Client: I have two sequences, a target and a nanobody meant to bind it. The target is an HPr family phosphocarrier protein from bacteria, possibly a single domain of it: MRAATTTIVNRLGLHARPAMTFVEEASRFIAEITVRKCCEGETVDGKSILQMLMLAGTCGTLIEITADGTDENDALAALVRLVELRFGEDE
The starting nanobody is: QVQLQESGGGLVQAGGSLRLSCVASGRTSDDYVDVWFRQAPGKERKFVAAIWGGSTAYAESVKGRFTISRDNAKNTVHLQMNSLKPEDTAVYYCHSYYREENREYWGKGTQVTVSS

Structure prediction before any mutation:
Amino acid sequence: MRAATTTIVNRLGLHARPAMTFVEEASRFIAEITVRKCCEGETVDGKSILQMLMLAGTCGTLIEITADGTDENDALAALVRLVELRFGEDE
Amino acid sequence: QVQLQESGGGLVQAGGSLRLSCVASGRTSDDYVDVWFRQAPGKERKFVAAIWGGSTAYAESVKGRFTISRDNAKNTVHLQMNSLKPEDTAVYYCHSYYREENREYWGKGTQVTVSS
Repeated sequence: MRAATTTIVNRLGLHARPAMTFVEEASRFIAEITVRKCCEGETVDGKSILQMLMLAGTCGTLIEITADGTDENDALAALVRLVELRFGEDE
Repeated sequence: QVQLQESGGGLVQAGGSLRLSCVASGRTSDDYVDVWFRQAPGKERKFVAAIWGGSTAYAESVKGRFTISRDNAKNTVHLQMNSLKPEDTAVYYCHSYYREENREYWGKGTQVTVSS
């Protein structure tokens, strides 16, 4: 099991498009993926669009991504990078 | 081009109910996520409720009071808001994301005001 923290930096935060982009990337991996707001939030399933939306992450929110499985390192690296790249949004 | 139009907002006393509707025109796909967001003055736009494939999710602050539903025949998503509180006062935005087109849409918003 590996975990990393990262900050949501796209202007509109986790609306449906970036939430689905995260879910689709996470679903490429075998590892179980969970996400929470640091450091008190309930965890959500990173492979569930509705749970990711429930997270309600806004620009500036610090999140913790946890990956647990055989490909956990690759999954964590990919998902952190996706967040750092603003889910492909220009702002 | 999909367009979203909200209706049903207004002024209501605390404890009252409102039903918001969001009508979509120009849909090009069956695979979409519908979401309600709200934005109070001076605050960030925050998640309220979502529906996808018959499954629903709610913000903790509205769980048990608000119900999202979808009428596919009318291309309409609804938000039933019961037991309204002054803190529910906001502009409510309809939001849809079309997965296969990777396209998203927002309505112009409808004002909900809950008085004490």
Which surface is in play, and what holds the two together?

Consultant: Residues are numbered sequentially along each chain as shown, not by an antibody scheme. The target site combines two helical stretches, one with Ala16, Arg17, Met20 and Glu24, the other with Ile49, Leu50, Leu53 and Met54, plus loop residues such as His15 and Thr58. It is largely greasy, with a few charged and polar spots. In the nanobody, framework residues Phe37 and Trp106 lie against target His15, Phe47 against Leu53 and Met54, and Glu44 hydrogen-bonds to Thr58. CDR2 brings Trp52 to Ile49. CDR3 supplies most of the rest. All of this is modelled, and any change in binding I describe is a computed expectation that no experiment has tested.

Client: Start in CDR2 with Ala57→Leu. The alanine packs against target Leu50 and Met54. How would you classify the swap's effect on interface affinity: enhancing, neutral or detrimental?

Consultant: Detrimental, by a large predicted margin, so the working design keeps Ala57. With Leu57 the model finds no placement it can trust, so there are no new contacts to read. Leucine is also greasy, so the likelier problem is its extra bulk.

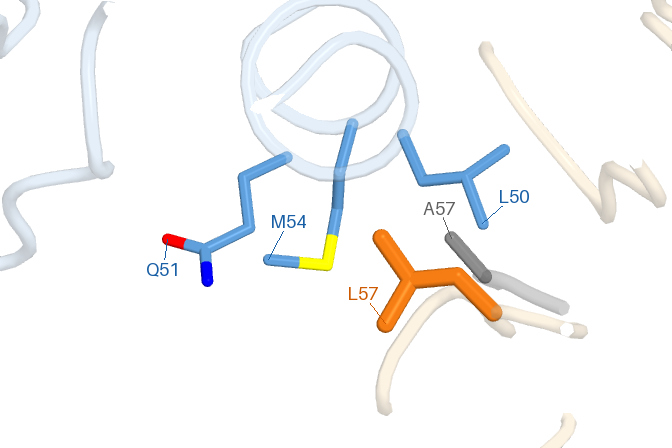
Ala57→Leu in close-up, with the old side chain gray, the new one orange, and target residues Leu50, Gln51 and Met54 blue. Each close-up shows one of several predicted models, with close polar atoms joined by dashes; only those that persist from model to model count as bonds in the text.

Client: In CDR3, His95 packs on target Ala16 and hydrogen-bonds to that residue's backbone. Does the His95→Phe variant outperform the working design at binding?

Consultant: No, it is predicted to underperform badly, and His95 stays. No dependable pose emerges for Phe95. Phenylalanine keeps an aromatic ring but cannot make a side-chain hydrogen bond, and that loss probably matters here.

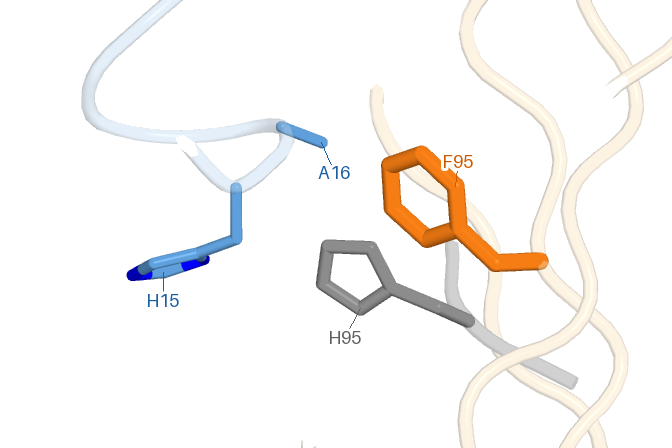
His95→Phe, shown with target residues His15 and Ala16.

Client: Asn102, also in CDR3, only grazes target Arg17. Is the Asn102→Asp variant predicted to be an improvement on the working design?

Consultant: Yes, an improvement, so Asp102 is carried forward. The new side chain forms a salt bridge with Arg17, and nearby Val33 now packs on target Ile49. A negative charge facing a positive one is the likely benefit.

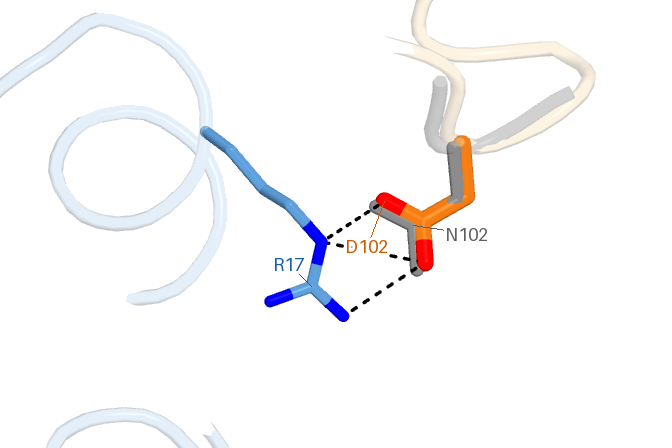
Asn102→Asp, shown with target residue Arg17.

Client: Arg99 in CDR3 packs on target Met20 and Glu24 and forms a salt bridge with Glu24. Classify Arg99→Leu: enhancing, neutral or detrimental?

Consultant: Detrimental, to a plain degree, in the prediction; Arg99 stays. Leu99 has only a marginal contact with Met20. Phe47 gains Ala56 and Trp52 gains Leu50, but Val33 loses Ile49. Leucine carries no charge to pair with Glu24, which probably explains the drop.

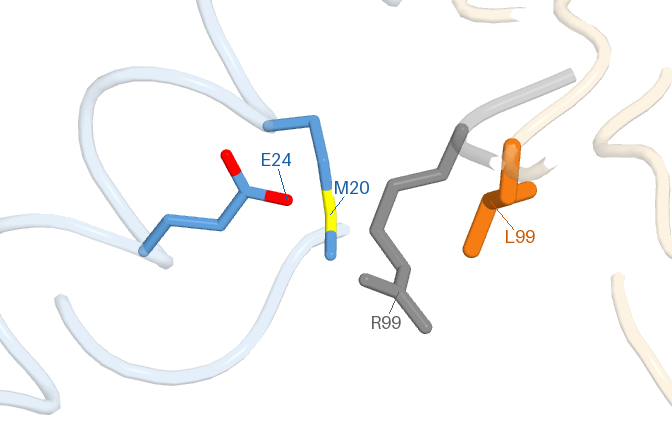
Arg99→Leu, shown with target residues Met20 and Glu24.

Client: Tyr97 sits mid-CDR3, packed on target Ala16, Arg17 and Met20. Does a Tyr97→Gln variant outperform the working design?

Consultant: No, the predicted binding is far weaker, and Tyr97 remains. The model cannot place Gln97 with any confidence. Glutamine is polar and has no aromatic ring, which looks like a poor exchange against this mostly greasy patch.

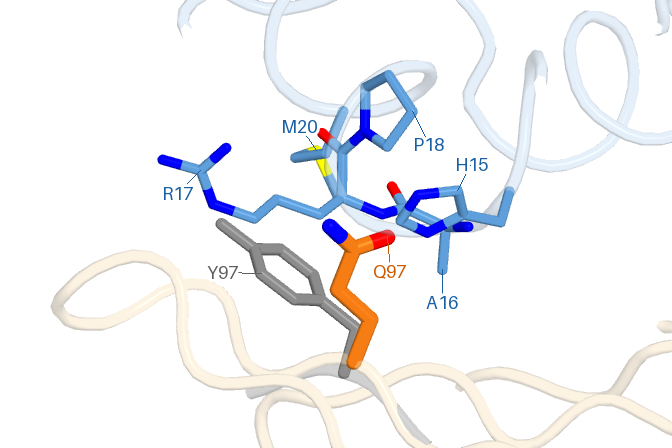
Tyr97→Gln, laid onto the earlier design's pose, with target residues His15, Ala16, Arg17, Pro18 and Met20.

Client: Take the same tyrosine, with the same three neighbours, and make it Tyr97→Arg. Is that predicted to be an improvement on the working design?

Consultant: No, a large step backward in the predictions, so the working design is unchanged. Again there is no trustworthy pose. Arginine also lacks the ring, and it would bring a positive charge towards target Arg17, which is positive too.

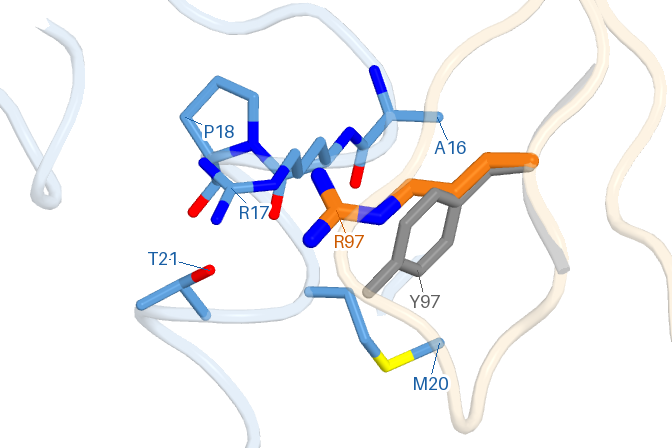
Tyr97→Arg, laid onto the earlier design's pose, with target residues Ala16, Arg17, Pro18, Met20 and Thr21.

Client: Now three CDR3 swaps together: Tyr97→Arg, Arg99→Lys and Glu104→Leu. Tyr97 and Arg99 have the contacts already described. Glu104 hydrogen-bonds to target His15 and packs on Arg17, though it lies near Glu89, a like charge. How do you classify the set?

Consultant: Detrimental, and heavily so, as computed; none of the three is kept. The model offers no reliable position for any of the new side chains. Tyr97→Arg alone is predicted to be about this damaging, so it may account for much of the result, but the shares of the other two cannot be separated.

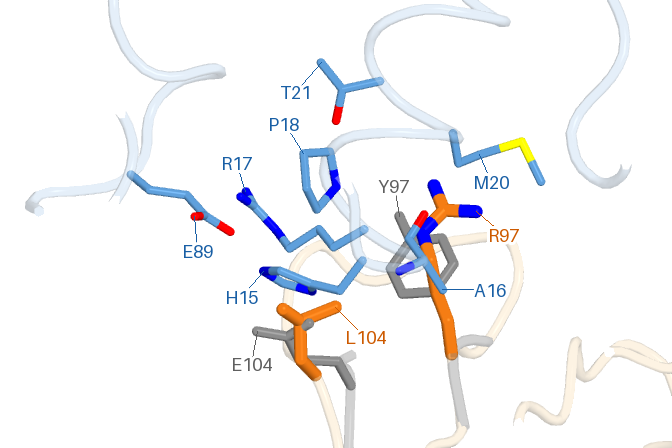
Tyr97→Arg and Glu104→Leu from the triple variant, laid onto the earlier design's pose, with target residues including His15, Arg17, Met20 and Glu89.

Client: In CDR1, Val33 packs on target Ala16 and Ile49. Does the Val33→Leu variant outperform the working design?

Consultant: Yes, it is predicted to outperform, and Leu33 joins the working design. Leu33 keeps both contacts and adds Leu53, while Trp106 picks up Leu12. A slightly larger greasy side chain seems to cover more of this greasy surface.

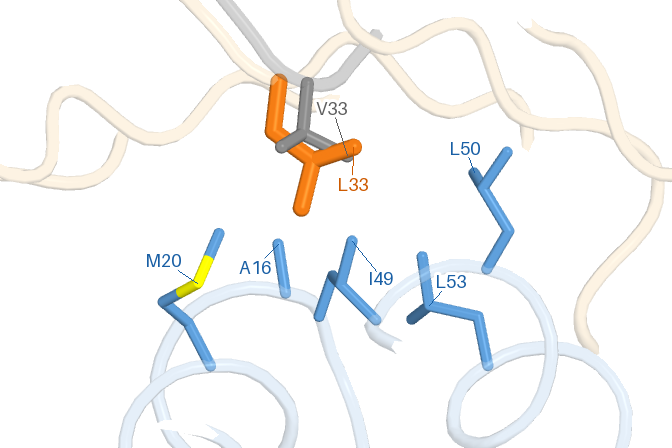
Val33→Leu, shown with target residues Ala16, Met20, Ile49, Leu50 and Leu53.

Client: Ser55 in CDR2 makes only a faint contact with target Leu50. Is Ser55→Leu predicted to be an improvement?

Consultant: No, roughly equal, so Ser55 stays for now. Leu55 touches Leu50 just as faintly. With so little contact before or after, a flat prediction is unsurprising.

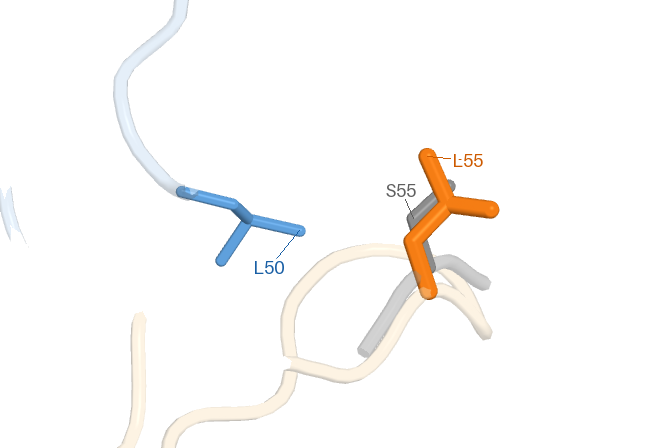
Ser55→Leu, shown with target residue Leu50.

Client: Return to Glu104, with its hydrogen bond to target His15, its packing on Arg17 and its awkward proximity to Glu89. Classify Glu104→Leu on its own.

Consultant: Detrimental, plainly though not drastically, in the prediction; Glu104 is retained. Leu104 packs on both His15 and Arg17, so contact is not what is missing. The loss of a negative charge beside Arg17 is the likelier cause, even though the swap also removes the repulsion from Glu89.

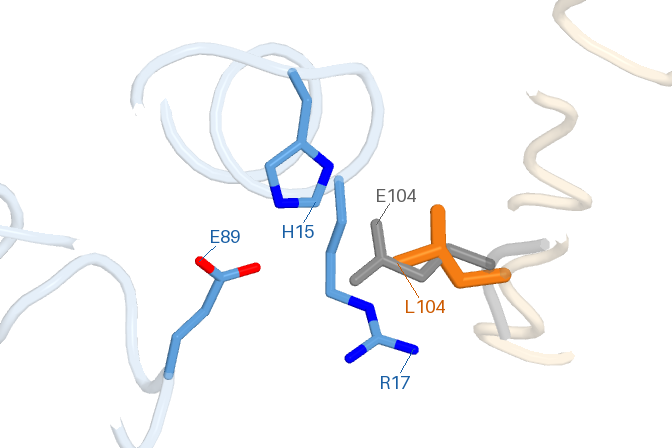
Glu104→Leu, shown with target residues His15, Arg17 and Glu89.

Client: What about a shorter acid there, Glu104→Asp, starting from those same contacts? Does that variant outperform the working design?

Consultant: No, the two are predicted to perform alike, and Glu104 stays in place. Asp104 still packs on Arg17 and still sits near Glu89, but the hydrogen bond to His15 is gone. Keeping the negative charge probably matters more than that bond.

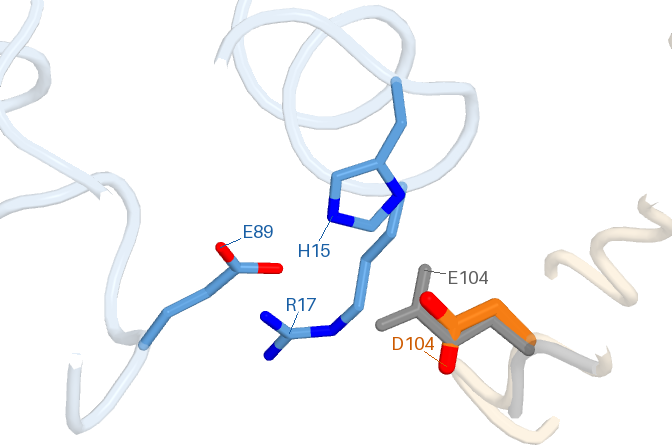
Glu104→Asp, shown with target residues His15, Arg17 and Glu89.

Client: Combine Ser55→Leu, Asp102→Asn and Glu104→Asp. At present Ser55 scarcely meets Leu50, Asp102 packs on Arg17 and forms a salt bridge with it, and Glu104 is as before. Is the trio predicted to be an improvement?

Consultant: Yes, an improvement, and all three are carried forward. Asn102 still packs on Arg17 without the salt bridge, Asp104 now forms one with Arg17, and Leu55 remains marginal. In effect, the charge pairing moves from position 102 to 104. Ser55→Leu and Glu104→Asp were each predicted neutral alone, and Asp102→Asn was not tried alone, so the gain belongs to the combination.

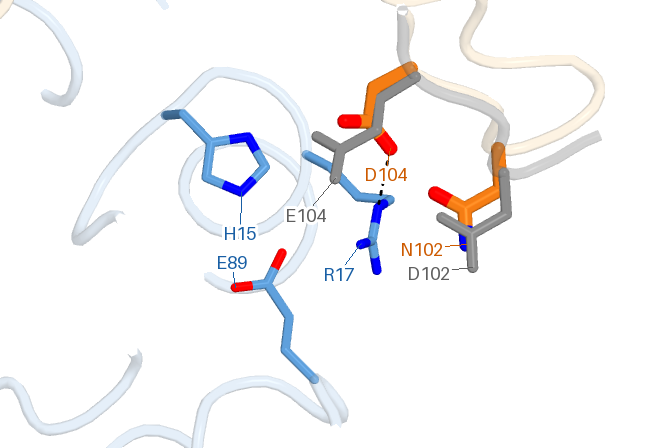
Glu104→Asp and Asp102→Asn from the triple variant, shown with target residues His15, Arg17 and Glu89.

Client: Tyr97 again, still on target Ala16, Arg17 and Met20, this time as Tyr97→Phe. Enhancing, neutral or detrimental?

Consultant: Neutral, by prediction, so Tyr97 is kept. Phe97 holds all three contacts, although Phe47 loses Ala56. The aromatic ring seems to be what counts here, since the tyrosine's hydroxyl can go at no predicted cost.

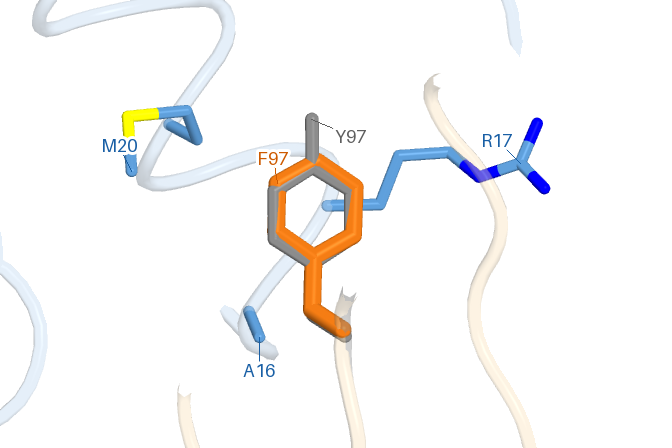
Tyr97→Phe, shown with target residues Ala16, Arg17 and Met20.

Client: Ala50 in CDR2 lies at the edge of contact with target Leu50 and Leu53. Does Ala50→Met outperform the working design?

Consultant: No, it is expected to fall far behind, and Ala50 stays. Met50 does pack on Leu50, and Glu44 gains a hydrogen bond to Thr58. But Phe47 loses Ala56, Ala57 loses Met54, and His95 loses a hydrogen bond to His15. The bulkier side chain probably disturbs its surroundings more than its own contact repays.

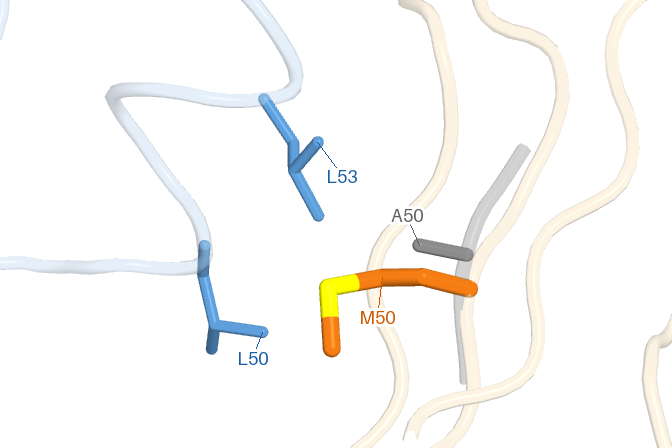
Ala50→Met, shown with target residues Leu50 and Leu53.

Client: Tyr58, also in CDR2, hardly reaches target Met54. Is Tyr58→Val predicted to be an improvement on the working design?

Consultant: No, about equal, so Tyr58 stays. Val58 reaches Met54 no better. This position appears to contribute little either way.

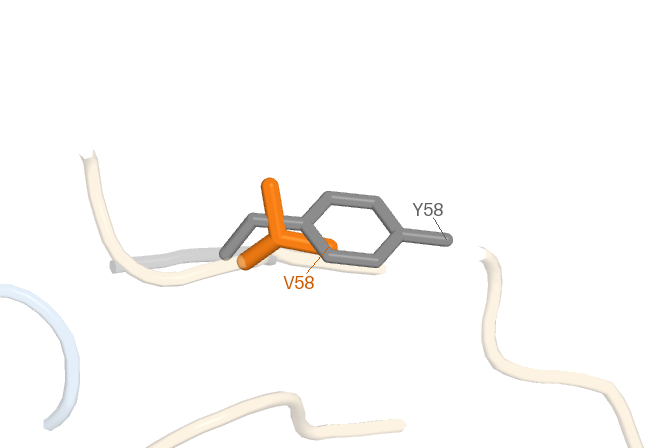
Tyr58→Val, with no target residue close enough to be drawn.

Client: Consider Leu33→Gln, Asn102→Pro and Asp104→Ser together. Leu33 packs on target Ala16, Ile49 and Leu53, Asn102 packs on Arg17, and Asp104 packs on Arg17 and forms a salt bridge with it. How do you classify that set?

Consultant: Detrimental, by a wide predicted margin, and none is adopted. No confident placement comes back for any of the three. The set puts a polar group on a greasy patch and removes the charge facing Arg17; either could hurt, but the predictions do not separate them.

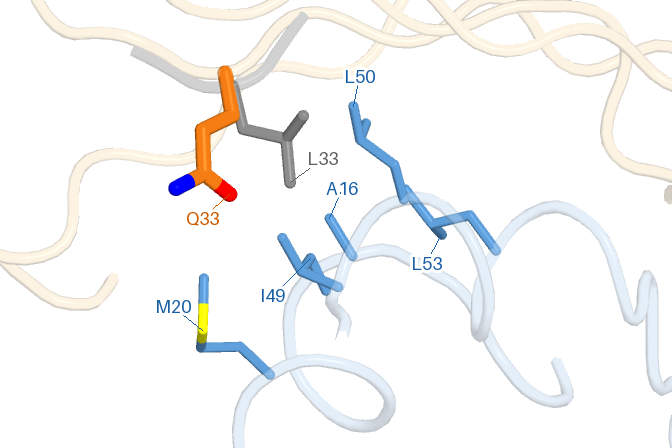
Leu33→Gln from the triple variant, laid onto the earlier design's pose, with target residues Ala16, Met20, Ile49, Leu50 and Leu53.

Client: Where does that leave the working design?

Consultant: The best design overall is the one carrying Leu33, Leu55 and Asp104, with position 102 back to its original asparagine. It is predicted to bind far better than the start, and its modelled interface is confident. Its sequence is: QVQLQESGGGLVQAGGSLRLSCVASGRTSDDYLDVWFRQAPGKERKFVAAIWGGLTAYAESVKGRFTISRDNAKNTVHLQMNSLKPEDTAVYYCHSYYREENRDYWGKGTQVTVSS

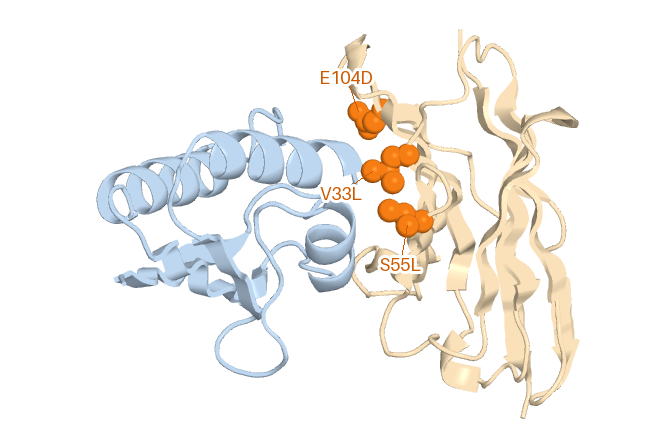
The whole final complex, with the target pale blue, the binder pale orange, and the side chains that differ from the start as orange spheres.

Client: So what does this target want from a binder?

Consultant: The predictions favor a greasy core with a few well-placed polar partners. At 33, they favor leucine over valine against Ala16, Ile49 and Leu53. At 97, they favor an aromatic ring, tyrosine or phenylalanine, over glutamine or arginine. At 50 and 57, they favor small alanine; the larger side chains tried there fared much worse, greasy or not. At 95, histidine is preferred to phenylalanine, probably for its hydrogen bonding. At 99, arginine suits Glu24 better than leucine does. Facing Arg17, an acid is favored: leucine at 104 is predicted to be worse, while aspartate and glutamate there come out level when swapped alone. Whether 102 should also be acidic depends on its partner at 104, and that lesson rests partly on combined swaps. Positions 55 and 58 look tolerant, so they are poor places to expect large gains. What to avoid, then, is added bulk beside Leu50, lost charge opposite Arg17 or Glu24, and a non-aromatic side chain at 97.